# Mutating a minibinder against a bacterial DUF4304 protein

The target is a bacterial DUF4304 domain-containing protein.

Target sequence: MDFERIRERMAEYLTGQGIDAMCAYPDQRRLRRTGAVAAVSLRACQGGPGGFQDYLGERYDQESGRWQELYGRKMMLTFGLDLYAPQPGGGAEIQTAFDRMVQALRQDGPPGLRLVELSCGETEFDQEAGLYRRSVEAVCQGYLYAVTEGDGAFLDFIVRGERQI

Starting binder: RLRNGLSEEEVQEILSRRQQEFMEEFRKTKDPKAAERFFEELEEFAEEFPDYLEELPEVSAQFNMFKFMVEIVYPFFKRFAAR

Computed backbone of the complex, before any changes:
Amino acid sequence: MDFERIRERMAEYLTGQGIDAMCAYPDQRRLRRTGAVAAVSLRACQGGPGGFQDYLGERYDQESGRWQELYGRKMMLTFGLDLYAPQPGGGAEIQTAFDRMVQALRQDGPPGLRLVELSCGETEFDQEAGLYRRSVEAVCQGYLYAVTEGDGAFLDFIVRGERQI
Amino acid sequence: RLRNGLSEEEVQEILSRRQQEFMEEFRKTKDPKAAERFFEELEEFAEEFPDYLEELPEVSAQFNMFKFMVEIVYPFFKRFAAR
Repeated sequence: MDFERIRERMAEYLTGQGIDAMCAYPDQRRLRRTGAVAAVSLRACQGGPGGFQDYLGERYDQESGRWQELYGRKMMLTFGLDLYAPQPGGGAEIQTAFDRMVQALRQDGPPGLRLVELSCGETEFDQEAGLYRRSVEAVCQGYLYAVTEGDGAFLDFIVRGERQI
Repeated sequence: RLRNGLSEEEVQEILSRRQQEFMEEFRKTKDPKAAERFFEELEEFAEEFPDYLEELPEVSAQFNMFKFMVEIVYPFFKRFAAR
């Protein structure tokens, strides 16, 4: 799973848990088909301090037969998970989707991320869009690892919810 | 305010494209030397779009995500390049 697609990973996770989600503002056809939809955005990305603490260690890769070096930092990601639902009944659909979202994020969360905080506002009617809307934010943490070989070749980025290899 | 006249979406697309180029280059070449160029591109972006980074949280988050990826690789590159 690519770190640059972390918004898509969140949307895919929520969708797999029964909360229709996408990385864009939902259109009317999607809303009519599914009811409530979560719009996934990334509102903050913060890393820990750099320097010598970036080096996390080495591991032996059985498939390649080579030692790999791992560099990484703790990161905090703030996701926007705003819920939208059409008229009529949008308030009830948003509440149902929100309850499922809370369960999904508390239970496991997206692979490689750990939920730190979840907050929301009140459900409001968005006059411009003609939709019911609830603001939702999730703060998650994880560790982003860069994997390299001893000759300096970059292999990949990986994301873990724990500071472990 | 937003000096360049680009929408938030247009600036996010610029960032996304540069991030994709970074990932493609590293996955293809497996060489951290490219991190120096992309570090310079991040600095150029910050000089070109400072208002967007200050005022638009999603642009700032996307920039910081890209910056975070480059910064993890860049010190490693400097270590090996100095040998």

All structures and binding effects here are computed, not measured, and may be mistaken.

## M69W

Binder M69, in helix 4, rests against target F3 and F157. Does M69W make the binder stick better?

Prediction: No, it makes binding worse.

Tryptophan adds target L144, but the binder loses contacts elsewhere, including E71's salt bridge to target R73. The larger ring may nudge its neighbors out of place.

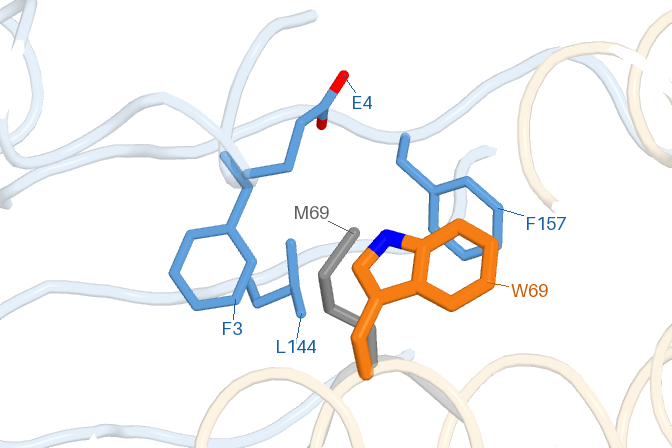
M69W beside target F3, E4, L144 and F157, with the old side chain gray, the new one orange and target residues blue. Each close-up shows one of several predicted models, with close polar atoms joined by dashes; some don't hold up in repeat predictions, and the text doesn't count them.

## F68L

Binder F68, next door, touches target G47, R73, M75 and L144. Is binding preserved, improved or reduced following F68L?

Prediction: Improved.

Leucine keeps the same partners, so contacts alone don't explain the gain, though its shape may fit more comfortably. This variant becomes the incumbent, the design later mutations build on.

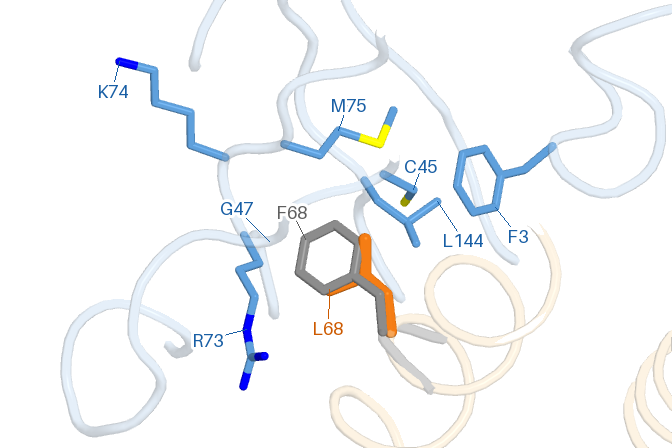
F68L among target G47, R73, M75 and L144.

## K30W and E58F

Binder loop residue K30 touches target F154 and L155, while E58 in helix 4 hydrogen-bonds to target S41. After K30W and E58F, does the binder bind more or less avidly?

Prediction: Less avidly, it seems.

W30 shifts to target G152 and A153, losing a backbone hydrogen bond with F154. F58 trades target S41 for F3, R7 and L42. Lost hydrogen bonds may outweigh the new packing, but neither mutation can be singled out.

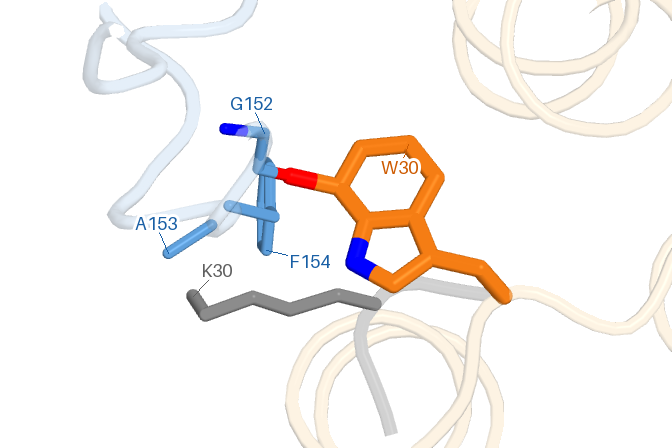
K30W near target G152, A153 and F154, with the old binder overlaid on the new pose.

## I72Y and F76L

In helix 4, binder I72 meets target R73, L144 and F157, and binder F76 meets target Y71 and T148. What do I72Y and F76L do to the interaction?

Prediction: They loosen it greatly.

Y72 hydrogen-bonds to the target backbone at Y71 and G72 but leaves L144, while L76 loses target T148. Crowding by tyrosine, thinner packing by leucine, or both could be responsible.

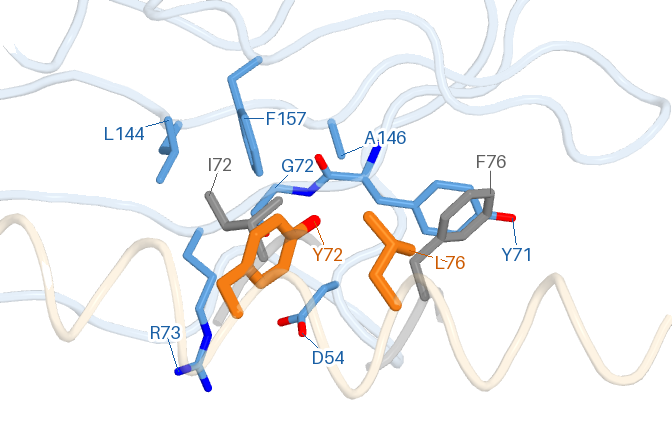
I72Y and F76L with target Y71, G72, R73, L144 and F157.

## A61W

Binder A61, in helix 4, sits against target strand residues L42, R43 and A44. Does A61W raise binding?

Prediction: It doesn't; it lowers it.

Tryptophan reaches target C45, L77 and F79, yet binder Q19 and R27 lose their links to target E4. So much bulk against a strand probably shifts the binder.

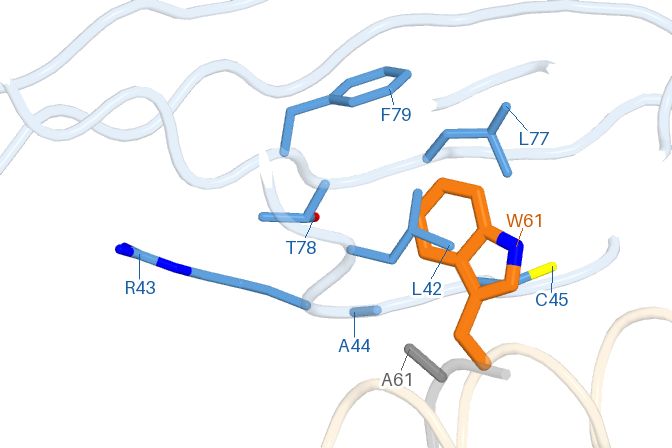
A61W beside target L42, R43, A44, C45, L77 and F79.

## P32Q

Binder P32, in helix 2, touches target G152. Is binding lost with P32Q?

Prediction: No, it's preserved.

Glutamine finds no lasting partner on the target, suggesting that proline's contact contributes little. The incumbent stays.

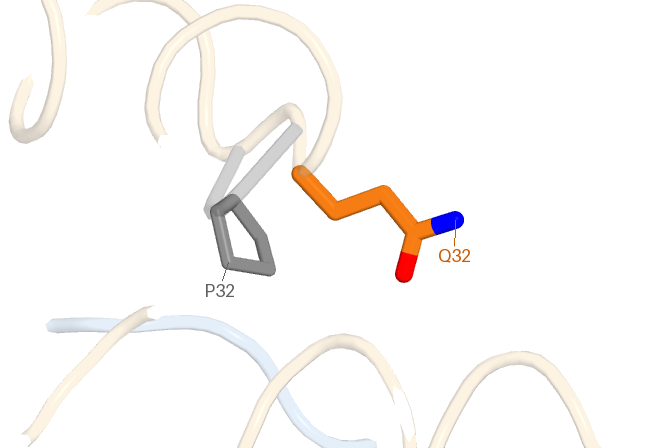
P32Q, with the old binder overlaid on the new pose and no target residue near enough to draw.

## I72F and F80H

Binder I72 contacts target R73, L144 and F157. Farther along helix 4, F80 lies against target loop residues G150, D151 and G152. Do I72F and F80H make the binder stick better?

Prediction: No, they make binding worse.

F72 spreads onto additional target residues, including Y145 and A146, while H80 only grazes the loop. Binder K30 loses hold of target F154. A ring at 72 may be too bulky, though histidine could share the blame.

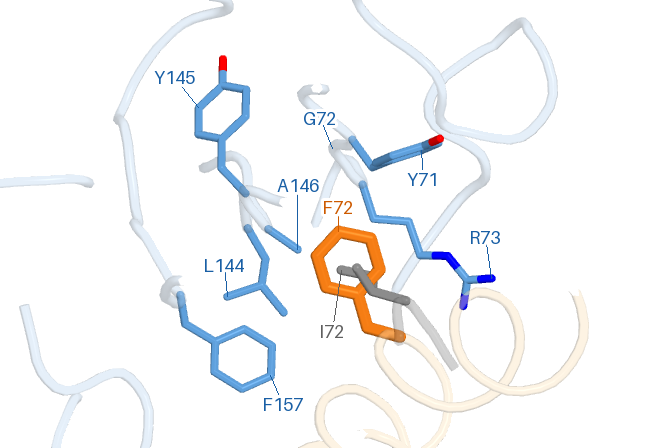
I72F among target Y71, R73, L144, Y145, A146 and F157.

## L68V

Binder L68 spans target G47, R73, M75 and L144. Is binding preserved, improved or reduced following L68V?

Prediction: Reduced.

Valine retains only target M75. Shorter and branched closer to the backbone, it appears unable to fill the space leucine occupies.

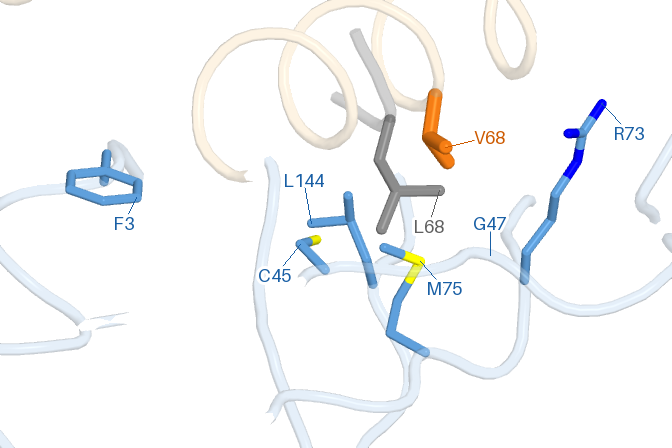
L68V with target G47, R73, M75 and L144.

## L68F and R83V

Binder L68 covers that same patch, and the terminal R83 hydrogen-bonds to the backbone of target G150. After L68F and R83V, does the binder bind more or less avidly?

Prediction: Less avidly, it seems.

Here F68 touches only target G47, and V83 has no consistent partner. The result agrees with the earlier preference for leucine over phenylalanine, although the lost hydrogen bond may also matter.

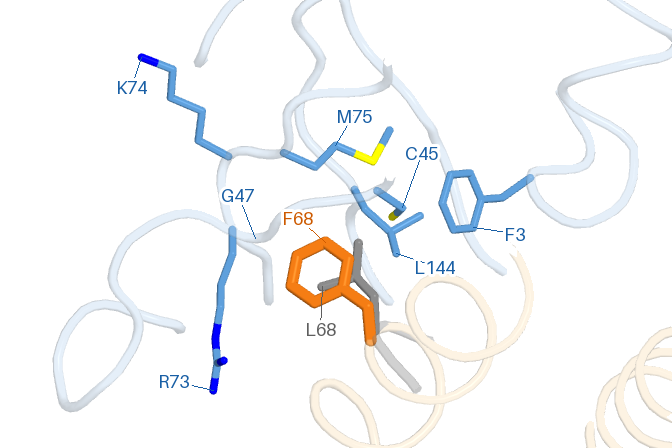
L68F with target G47, R73, M75 and L144.

## P32V

Binder P32 rests by G152 in a target loop. What does P32V do to the interaction?

Prediction: Nothing notable; the interaction holds.

Valine touches target F154 instead. With glutamine also tolerated, this position looks peripheral, and the incumbent keeps its proline.

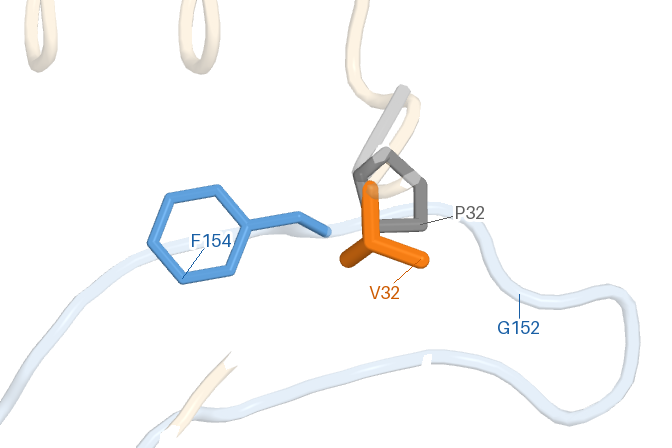
P32V near target G152 and F154.

## F80D

Binder F80 leans on target G150, D151 and G152. Does F80D raise binding?

Prediction: It doesn't; binding is flat.

Aspartate merely brushes target D151 and G152, so the ring's packing seems dispensable. That hints, without proof, that I72F was the costlier half of its pair. The incumbent still carries only F68L.

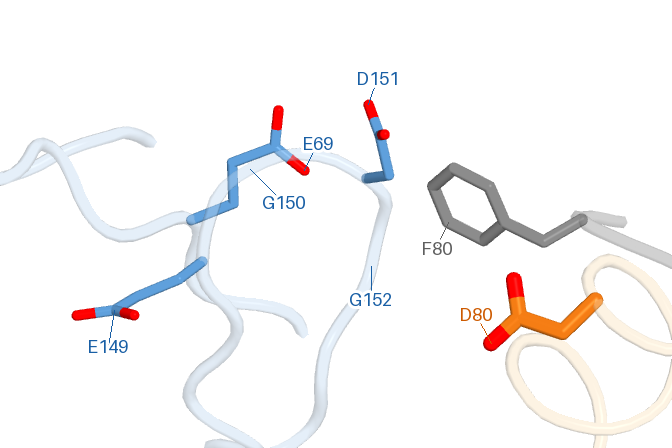
F80D beside target G150, D151 and G152.

## M23K and M65F

Binder M23, in helix 1, touches target E4 and F157. Binder M65, in helix 4, touches target F3, L42 and C45. Is binding lost with M23K and M65F?

Prediction: No, it's gained.

K23 lies along target F154 and F157 and forms a salt bridge with D156. F65 keeps target F3 and C45 and adds D2, I6, M75 and L144. Lysine's greasy stem and charged tip plausibly suit aromatics beside an acid, while phenylalanine may better fill a largely hydrophobic patch. Either could drive the gain, and both join the incumbent.

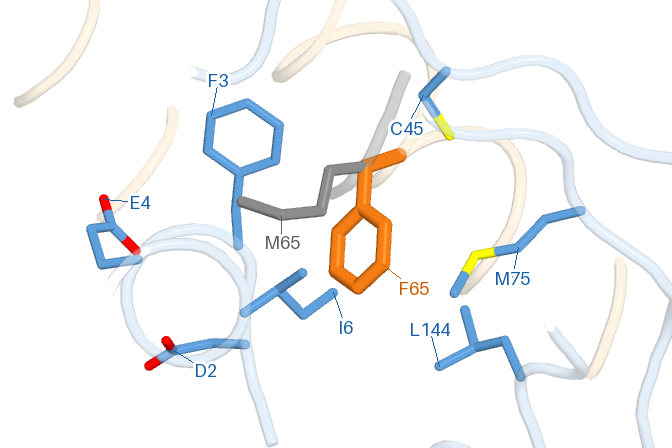
M65F among target D2, F3, I6, C45, M75 and L144.

## F26M

Binder F26, in helix 1, presses against target F154. Does F26M make the binder stick better?

Prediction: Yes, it improves binding.

Methionine keeps that contact, while binder V73 gains target F154 and binder K30 gains target A153. A flexible side chain may let this target loop settle closer. F26M is carried forward.

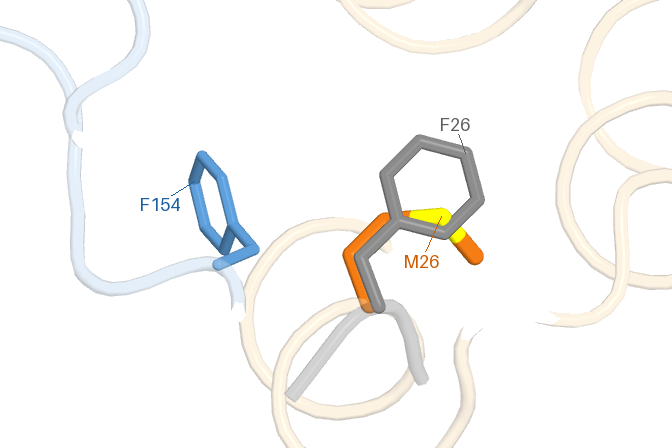
F26M against target F154.

## K30R

Binder K30 now touches target D151, G152 and A153, hydrogen-bonding to the backbone of D151. Is binding preserved, improved or reduced following K30R?

Prediction: Preserved.

Arginine keeps the hydrogen bond and adds a salt bridge to target D151, but loses A153. The changes may cancel, and the incumbent keeps lysine.

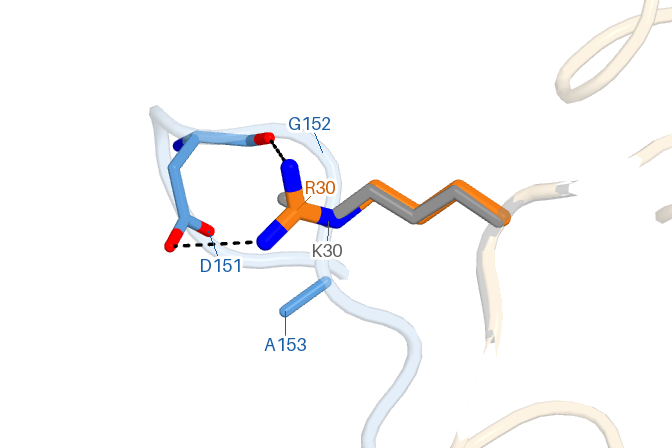
K30R beside target D151, G152 and A153.

## R27Q

Binder R27, in helix 1, touches target F154, hydrogen-bonds to the backbone of L155 and forms a salt bridge with D156. After R27Q, does the binder bind more or less avidly?

Prediction: Apparently neither; binding looks unchanged.

Glutamine retains the packing and hydrogen bond without the salt bridge, which may be redundant because binder K23 also pairs with target D156. The mutation is not kept.

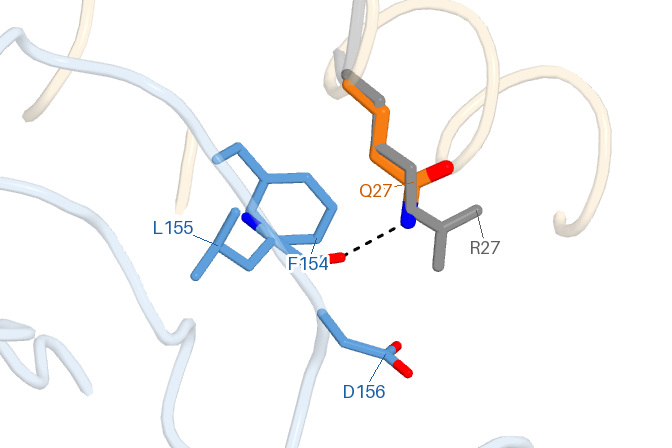
R27Q with target F154, L155 and D156.

## Q62L and R79K

In helix 4, binder Q62 touches target F3 and hydrogen-bonds to E4, while binder R79 skims target Y71. What do Q62L and R79K do to the interaction?

Prediction: Nothing notable; the interaction holds.

L62 keeps target F3 but loses the hydrogen bond, and K79 remains marginal. New polar links, from binder Q19 to target F3 and E4 and from binder K23 to target D2, may compensate. The incumbent stands.

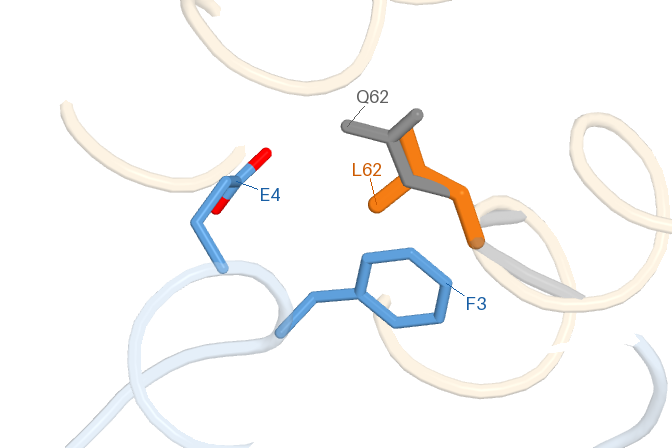
Q62L beside target F3 and E4.

## What this target wants from a binder

The best design combines M23K, F26M, M65F and F68L, and is predicted to bind far better than the starting one.

Final binder: RLRNGLSEEEVQEILSRRQQEFKEEMRKTKDPKAAERFFEELEEFAEEFPDYLEELPEVSAQFNFFKLMVEIVYPFFKRFAAR

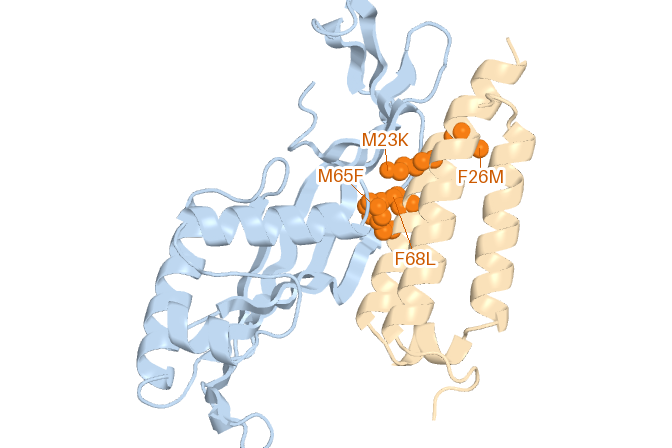
The final complex, with the target pale blue, the binder pale orange and side chains that differ from the start as orange spheres.

The predictions favor a hydrophobic face on binder helix 4 with carefully sized side chains. Leucine at 68 beats both phenylalanine and valine against target M75 and L144. Alanine at 61 and methionine at 69 each beat tryptophan. Binder I72 and F76 look worth keeping, though they change only in paired mutations.

On helix 1, the predictions favor methionine at 26 against target F154. They also favor lysine at 23, near target D156, in combination with phenylalanine at 65 in helix 4, against target F3 and I6.

Binder positions 27, 32, 62, 79 and 80 tolerate some change, and 30 accepts lysine or arginine. The main thing to avoid is bulk added just to touch more of the target: variants with large rings at 61, 69 or 72 reach new residues, yet all are predicted to bind less well.